Antibody Fv mutations against an NTP pyrophosphohydrolase MazG-like domain-containing protein

Target sequence: MEIDKFQKLIEEMYLKKDAKRGLSKTFMWFTEEVGELSRALRENNKEALKKEFADVLAWLFTLASLSGIKMEETIDKYTAGCPVCSRIPCACKEE

Starting Fv (heavy chain H: and light chain L:, each numbered sequentially; target residues take no prefix): VH: QVQLVQSGAEVKKPGASVKVSCKAFGYTFTNSFMHWVRQAPGQGLEWVGWIFTFSGYTNYAQKFQGRVTMTRDTSISTAYMELSRLRSDDTAVYYCARGTFQILALDIWGQGTMVTVSS VL: DIQMTQSPSSVSASVGDRVTIACRASESNVDSVNWYQQRPGKAPQLLIYADDNLYSGVPSRFSGSGSGTDFTLTINSLQPEDFATYYCQQYDDFPYTFGGGTKLEIK

Co-folded model of the target and the binder:
């Protein structure tokens, strides 16, 4: 499934709820879900981990829609290599 | 400054359609809702629906479902409401009003567009 | 649909009076309400959002509160420019609904 189609699908599922919840509460639920992902990483349960990644991704896409950001365009930052040095792999020095 | 400017008054016959425009100024159009609210003469406020200006997704009050179409043109920061199969009880002032995800309220209103439906 | 019952339907008061306008939700899932002022011949204007937050530029004589299904708008020290109709609005379920309005008349 393509990034733009996933974003549209998430809107179709939840936008009415998002409209009532607002940005602040939506961000609150996103941070709670990041906490659930953190717990899943510590517990080494691959099926639970996959589900928590999916939930975090869905909330992140919701935040993008509410902010008027097309997620497909955000990846353009990295498609030509490192955003600083333009290389794959990154050639930036670590000092 | 933030404002909404609506198209002018319309006089229509029963069975016709009307399309009202609402042009936004002074804010980022594409991360908000545009609501439409009507007020019949001497009456209160009635919510018609909204359009999410980012994606064009719409939500209509059930009583208008099938007769109302809301659209937007992001290139000119303009929202539209079209109401079809007009009848005399559609006579009202139609307002556009901005809603945002930060303030869950209608914080900026257009001046209103009088739509009169008469034989 | 959630019904918002507003009372009184009208009130006459003098400049300097304290006026309280009530709004009751038909369902307990209404968490908070918004309040709008409509002067004659004008579009509504947002006064208070989410029960008790004053919108930018609204005088501090306006205040709001809510408890359970009961919500109030209070105007302290009424001024001549407050002659208007006031509406509450719920936004917890679609369709959004407004109270029937309270017309405030100056004696």
């Amino acid at each position: 499934m393509e990034i733009d189609k996933f974003q549209k699908l998430i809107e179709e599922m939840y936008l009415k709820k998002d409209a009532k919840r607002g940005l602040s509460k939506t961000f609150m639920w996103f941070t709670e879900e990041v906490g659930e992902l953190s717990r899943a990483l510590r517990e080494n349960n691959k099926e639970a981990l996959k589900k928590e990644f999916a939930d975090v991704l869905a909330w992140l896409f919701t935040l993008a829609s509410l902010s008027g950001i097309k997620m497909e365009e955000t990846i353009d930052k990295y498609t030509a290599g490192c955003p600083v040095c333009s290389r794959i792999p990154c050639a930036c020095k670590e000092e | 400054q933030v404002q909404l400017v609506q198209s002018g008054a319309e006089v229509k016959k029963p069975g016709a359609s009307v399309k009202v425009s609402c042009k936004a100024f002074g804010y980022t159009f594409t991360n908000s809702f545009m609501h439409w609210v009507r007020q019949a003469p001497g009456q209160g406020l009635e919510w018609v629906g909204w359009i999410f200006t980012f994606s064009g997704y719409t939500n209509y009050a059930q009583k208008f479902q099938g007769r109302v179409t809301m659209t937007r043109d992001t290139s000119i920061s303009t929202a539209y409401m079209e109401l079809s199969r007009l009848r005399s009880d559609d006579t009202a002032v139609y307002y556009c009003a901005r809603g945002t995800f930060q303030i869950l309220a209608l914080d900026i209103w257009g001046q209103g567009t009088m739509v009169t439906v008469s034989s | 649909d959630i019904q918002m019952t507003q009372s009184p339907s009208s009130v006459s008061a003098s400049v300097g009076d304290r006026v309280t306008i009530a709004c009751r939700a038909s369902e307990s899932n209404v968490d908070s309400v918004n309040w709008y002022q409509q002067r004659p011949g004008k579009a509504p204007q947002l006064l208070i959002y989410a029960d008790d937050n004053l919108y930018s530029g609204v005088p501090s004589r306006f205040s709001g509160s809510g408890s359970g299904t009961d919500f109030t708008l209070t105007i302290n020290s009424l001024q001549p420019e407050d002659f208007a109709t006031y509406y509450c609005q719920q936004y917890d379920d679609f369709p959004y609904t407004f109270g029937g309005g309270t017309k405030l008349e100056i004696k």

All structures and binding effects described here were computed, and experiments would be needed to confirm them.

1. The first candidate combined H:Asn31→Val, H:Phe52→His, H:Tyr57→Ile and L:Phe94→Tyr. Originally, H:Asn31 touched the target's Ser67, H:Phe52 met Leu15 and Ser65, H:Tyr57 covered Glu12, Leu15 and Lys16, and L:Phe94 lay against Lys16 and Lys20. Predicted affinity was higher, and this candidate became the template, the running best on which further mutations were made. H:His52 and L:Tyr94 formed hydrogen bonds to the backbones of Ser65 and Lys16, respectively. H:Ile57 covered Glu11, Glu12 and Leu15, H:Val31 stayed on Ser67, and H:Ser55 lost its hydrogen bond to Glu11. Rings that can both pack and donate a hydrogen bond may have helped, but no mutation was isolated.

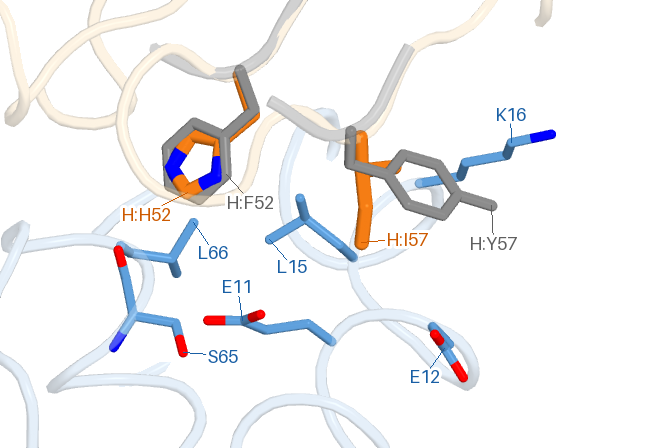
H:Tyr57→Ile and H:Phe52→His, with old side chains gray, new ones orange, and target residues including Glu11, Leu15 and Ser65 blue. In every panel, a dashed line is a polar contact in that particular model; the text counts only contacts that most of the models share.

2. H:Leu104→Tyr changed a CDR-H3 residue that rested against Lys20 and Gly22. Predicted affinity was much lower, and the template was kept. The complex could not be modelled reliably, so the new contacts were unknown. A long, rigid ring may not have fitted so close to the target backbone.

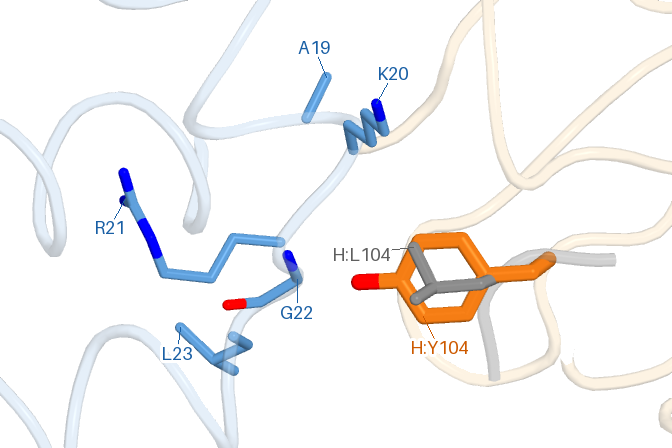
H:Leu104→Tyr beside Lys20, Arg21 and Gly22.

3. H:Ser55→Asp replaced a small CDR-H2 side chain in contact with Glu11. The candidate was dropped for a far lower predicted affinity. No dependable binding arrangement emerged, though repulsion between the new carboxylate and Glu11 was a plausible cause.

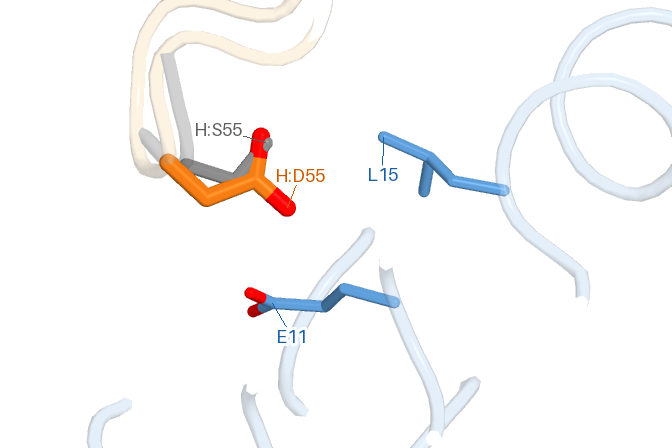
H:Ser55→Asp laid onto the template's pose, near Glu11 and Leu15.

4. H:Val31→Ile, H:Phe33→Ser, H:Phe101→Met and L:Asp92→Gly came together. H:Val31 had touched Ser67, and H:Phe33 had met Ala19 and Leu66. H:Phe101 had covered Gly22, Leu23 and Leu66, while the L:Asp92 backbone had hydrogen-bonded to Lys20. Predicted affinity was lower, so none was retained. H:Ser33 made no lasting contact, and H:Ile31 and L:Gly92 only grazed the target. H:Met101 shifted to Ala19 but kept the main-chain hydrogen bond with Leu23. Reduced nonpolar contact around Leu66 may have contributed.

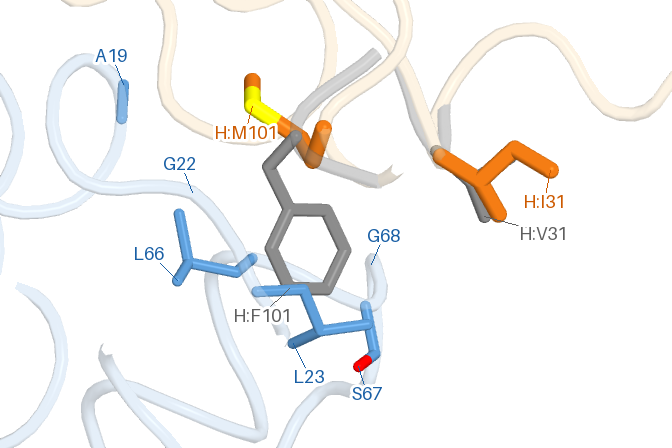
H:Phe101→Met and H:Val31→Ile with Ala19, Leu23, Leu66 and Ser67.

5. H:Phe101→Asn alone replaced the ring that lay over Gly22, Leu23 and Leu66. The result was a higher predicted affinity, and the mutation entered the template. H:Asn101 preserved the main-chain bond with Leu23, stayed against Leu66 and added a hydrogen bond to the Leu66 backbone. H:Phe33 also gained contact with Leu15. Despite the neighbouring leucines, this site apparently rewarded a small amide able to pair with exposed backbone more than a large hydrophobic ring.

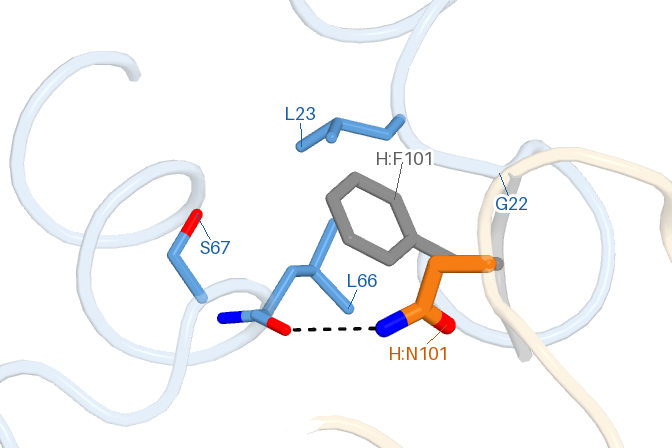
H:Phe101→Asn among Gly22, Leu23, Leu66 and Ser67.

6. This candidate carried H:His52→Thr, H:Ile57→Asn, H:Asn101→Leu and L:Tyr94→Asp. In the template, H:His52 and H:Ile57 both touched Leu15, while H:Asn101 and L:Tyr94 bonded to the backbones of Leu66 and Lys16. Predicted affinity came out far lower, and the template stood. The Fv could not be placed with confidence. Less cover for Leu15 and the removal of side chains suited to those bonds were possible causes that could not be separated.

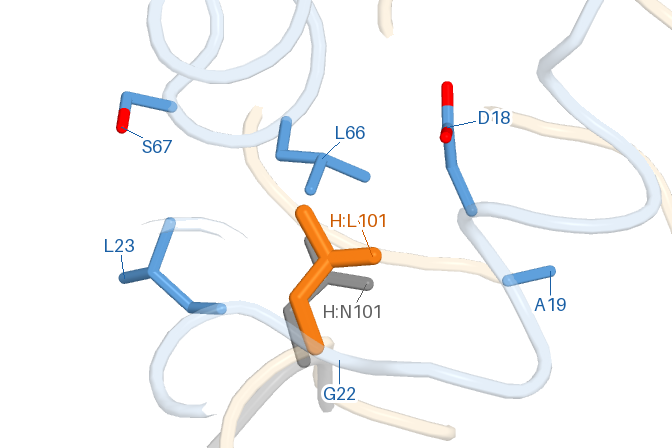
H:Asn101→Leu laid onto the template's pose, near Gly22, Leu23 and Leu66.

7. H:Thr30→Ile, H:Phe54→Gly, H:Leu104→Ile and L:Tyr94→Trp were made together. H:Thr30 had brushed Gly68, and H:Phe54 had spanned Ser65, Gly68, Ile69 and Lys70. H:Leu104 had met Arg21 and Gly22, and L:Tyr94 had lain along Lys16 and Lys20. With predicted affinity much lower, the set was discarded. H:Gly54 had no stable contact, H:Ile104 kept only Gly22, and H:Ile30 remained marginal. L:Trp94 still bonded to the Lys16 backbone, but L:Asp92 lost its bond to Lys20 and L:Tyr96 its packing there. Removing the H:Phe54 ring probably accounted for part of the loss.

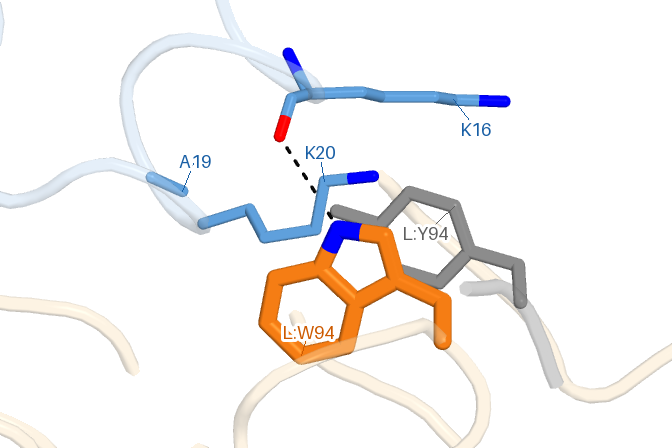
L:Tyr94→Trp beside Lys16, Ala19 and Lys20.

8. H:Phe54→Thr changed only the residue lying across Ser65 and the Gly68–Lys70 loop. Predicted affinity was lower, and phenylalanine stayed. Threonine reached Gly68 and Lys70 but not Ser65 or Ile69, and H:Ile57 lost Glu12. A short, branched side chain seemed unable to cover this patch as a broad ring did.

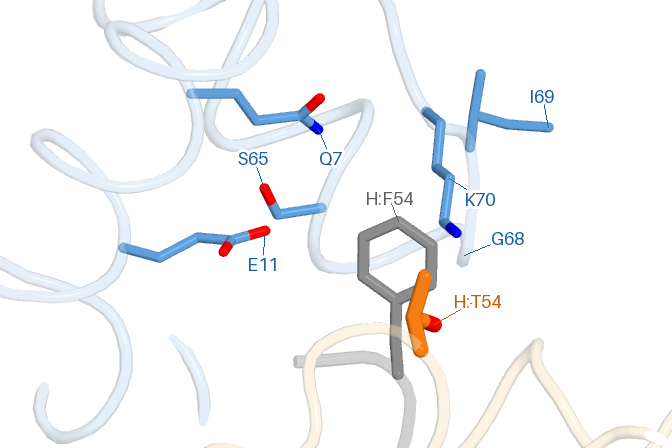
H:Phe54→Thr with Ser65, Gly68, Ile69 and Lys70.

9. The mutations were H:His52→Asn, H:Phe54→Asn, L:Asp92→Asn and L:Tyr94→Phe. The heavy-chain pair had contacted Leu15, Ser65 and the Gly68–Lys70 loop, and the light-chain pair Lys16 and Lys20. A far lower predicted affinity left the template in place. No trustworthy model of the complex resulted. The loss of the CDR-H2 rings, or of the tyrosine hydroxyl, could have contributed.

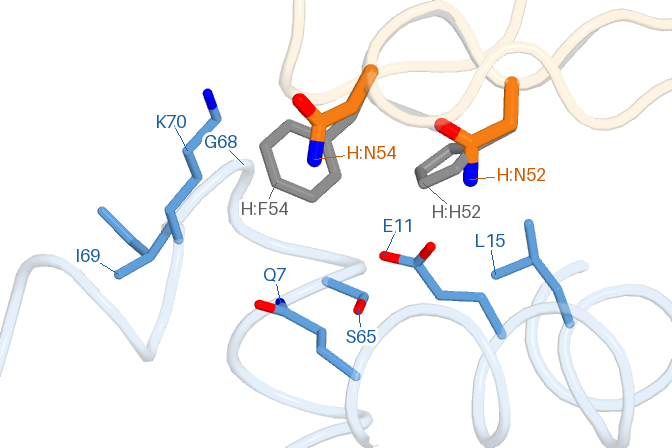
H:Phe54→Asn and H:His52→Asn laid onto the template's pose, near Leu15, Ser65 and Ile69.

10. H:Ser55→Thr and H:Thr58→Arg accompanied H:Asn101→Ser and L:Tyr94→Phe. H:Ser55 had lightly touched Glu11 and Leu15, and H:Thr58 had skimmed Lys16. H:Asn101 and L:Tyr94 had bonded to the Leu66 and Lys16 backbones. Predicted affinity was much lower, and nothing was carried forward. Those bonds disappeared, as did the one from L:Asp92 to Lys20, although H:Ser101 still paired with Leu23. H:Thr55 made fuller contact, while H:Arg58 stayed peripheral. The missing hydrogen bonds likely outweighed the added packing.

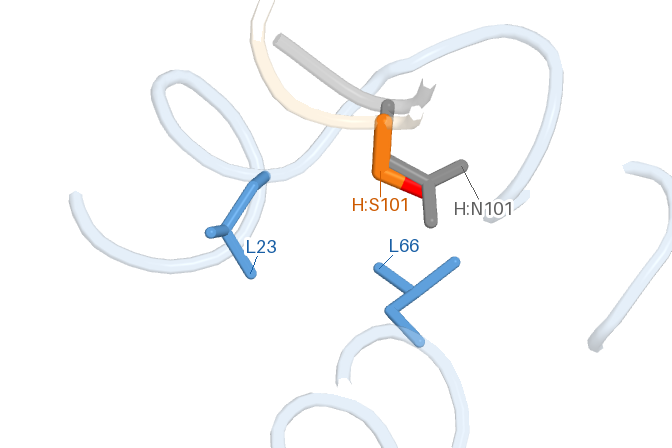
H:Asn101→Ser beside Leu23 and Leu66.

11. This candidate combined H:Val31→Asn, H:Asn101→Phe, H:Leu106→Met and L:Tyr96→Phe. H:Val31 had grazed Leu66 and Ser67, H:Asn101 had bonded to Leu23 and Leu66, and L:Tyr96 had touched Lys20. H:Leu106 had no persistent partner. Predicted affinity was lower than for the template, which was kept. H:Phe101 spread over Gly22, Leu23, Thr26 and Leu66 but lacked the Leu66 hydrogen bond, and the other mutated positions changed little. L:Asp31 gained a salt bridge with Lys25. In light of candidate 5, restoring H:Phe101 was a likely contributor.

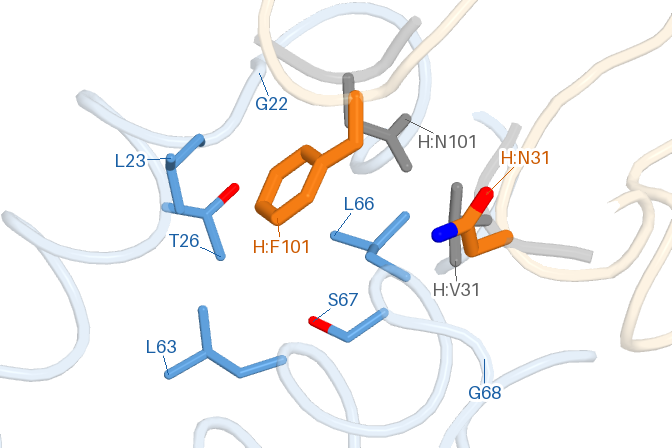
H:Asn101→Phe and H:Val31→Asn with Leu23, Thr26, Leu66 and Ser67.

12. H:Phe54→Lys, H:Leu104→Tyr, L:Asp93→Glu and L:Tyr96→Glu were introduced at once. H:Phe54 had covered the Gly68–Lys70 loop, and H:Leu104 had met Arg21 and Gly22. L:Tyr96 had leaned on Lys20, which L:Asp93 only just reached. The candidate had a far lower predicted affinity and was set aside. Its binding geometry was too uncertain to interpret. H:Leu104→Tyr had been very costly alone, so it may have sufficed here, even without the loss of the H:Phe54 ring.

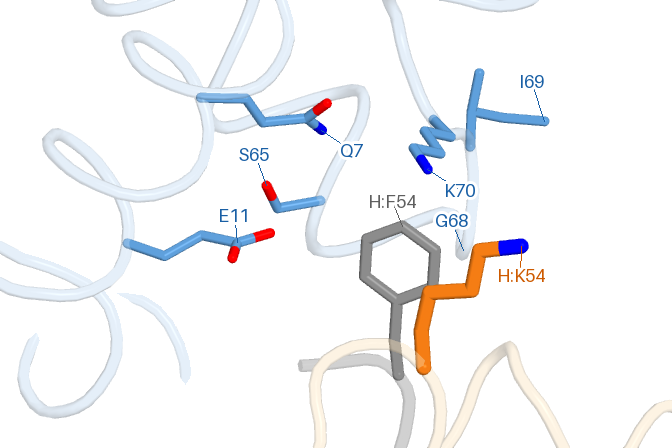
H:Phe54→Lys near Glu11, Ser65, Ile69 and Lys70.

13. H:Thr100→Asp altered a CDR-H3 residue with no sustained target contact. Predicted affinity was higher, making this the new template. H:Asp100 did not steadily touch the target either, and H:Asn101 lost its packing against Leu66 while keeping its hydrogen bonds. The contacts did not explain the gain, though an effect on loop shape or longer-range electrostatics was conceivable.

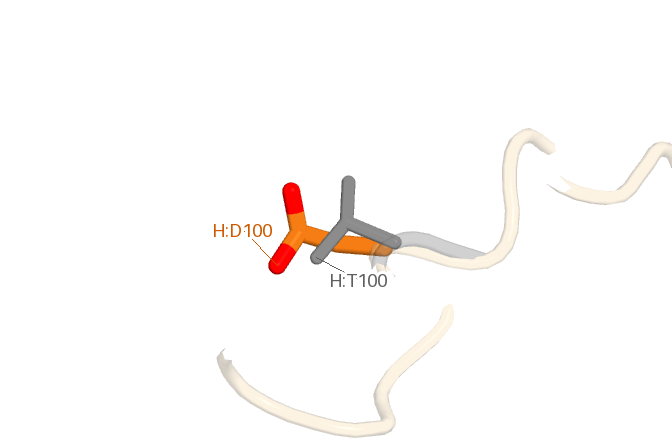
H:Thr100→Asp, with no target residue close enough to be drawn.

14. H:Asn101→Phe, H:Gln102→Ser, H:Leu106→Met and L:Tyr94→Phe formed the next set. H:Asn101 had bonded to Leu23 and Leu66, H:Gln102 had rested on Leu23, and L:Tyr94 had bonded to Lys16, whereas H:Leu106 had no regular contact. Predicted affinity proved much lower, and the template was unchanged. The phenylalanines still touched Leu66 and Lys16 but made no hydrogen bonds to them. H:Ser102 lost hold of Leu23, and H:Phe33 lost Leu15 and Leu66. A new salt bridge between L:Asp93 and Lys20 apparently could not offset these losses.

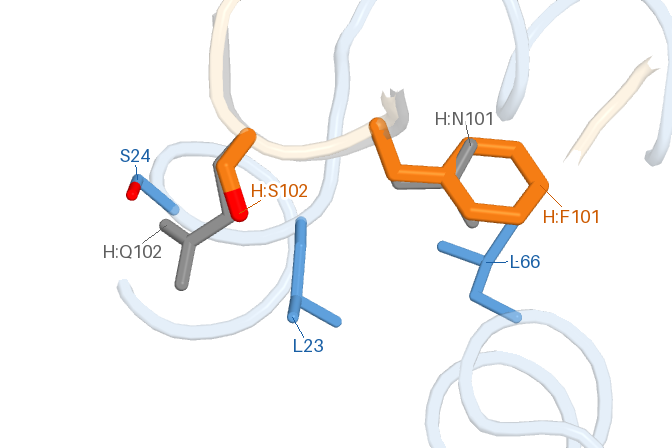
H:Asn101→Phe and H:Gln102→Ser with Leu23, Ser24 and Leu66.

15. H:His52→Asn replaced a ring that, in this template, touched Leu15 and Ser65 and hydrogen-bonded to the Ser65 backbone. Predicted affinity was far lower, so histidine remained. No convincing bound structure was obtained. Asparagine can also donate a hydrogen bond, so histidine's reach and flat packing surface probably mattered. This mutation alone might also have explained candidate 9.

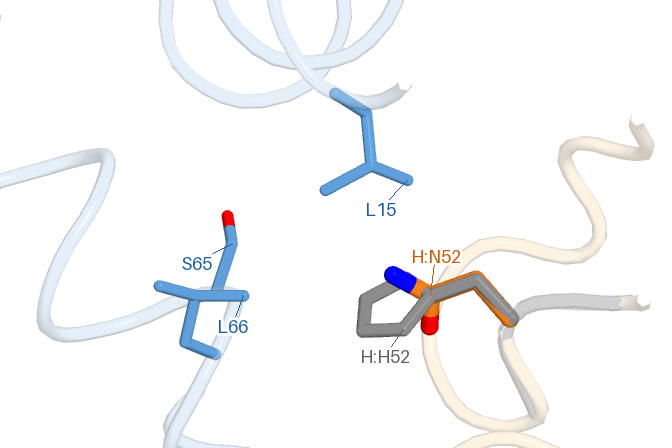
H:His52→Asn laid onto the template's pose, near Leu15, Ser65 and Leu66.

16. H:Thr58→Trp enlarged a residue in glancing contact with Lys16. Predicted affinity was essentially unchanged, and the template was retained. Tryptophan also only skimmed Lys16, suggesting that its extra bulk lay outside the interface.

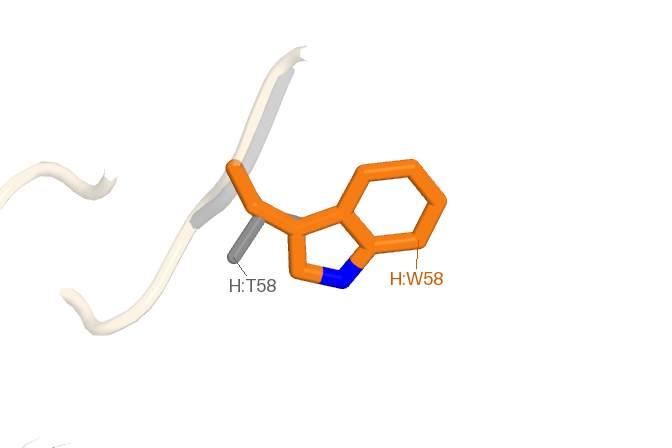
H:Thr58→Trp, with no target residue near enough to be shown.

Candidate 13 was the best overall, with a predicted affinity far higher than the starting Fv's and a confidently modelled interface. It carried H:Asn31→Val, H:Phe52→His, H:Tyr57→Ile, H:Thr100→Asp, H:Phe101→Asn and L:Phe94→Tyr.

Final sequence: VH: QVQLVQSGAEVKKPGASVKVSCKAFGYTFTVSFMHWVRQAPGQGLEWVGWIHTFSGITNYAQKFQGRVTMTRDTSISTAYMELSRLRSDDTAVYYCARGDNQILALDIWGQGTMVTVSS VL: DIQMTQSPSSVSASVGDRVTIACRASESNVDSVNWYQQRPGKAPQLLIYADDNLYSGVPSRFSGSGSGTDFTLTINSLQPEDFATYYCQQYDDYPYTFGGGTKLEIK

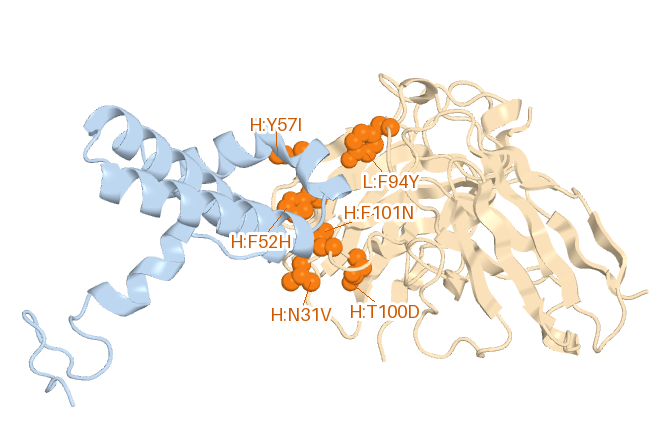
The whole final complex, with the target pale blue, the binder pale orange, and side chains that differ from the start as orange spheres.

The predictions favored nonpolar cover over Leu15, Ala19 and Leu66, supplied by H:Phe33, H:Trp50 and H:Ile57, together with hydrogen bonds to the target backbone. Single mutations supported histidine at H:52 by Ser65, a broad ring at H:54 across the Gly68–Lys70 loop, asparagine at H:101 by Leu66, and leucine over tyrosine at H:104. Aspartate was preferred at H:100 for reasons that remained unclear. A hydrogen-bonding tyrosine at L:94 also appeared useful, although that position was never changed alone. The changes to avoid were an acid at H:55 beside Glu11, a bulky ring at H:104, smaller side chains at H:52 or H:54, and trading hydrogen bonds to the target backbone for extra hydrophobic contact.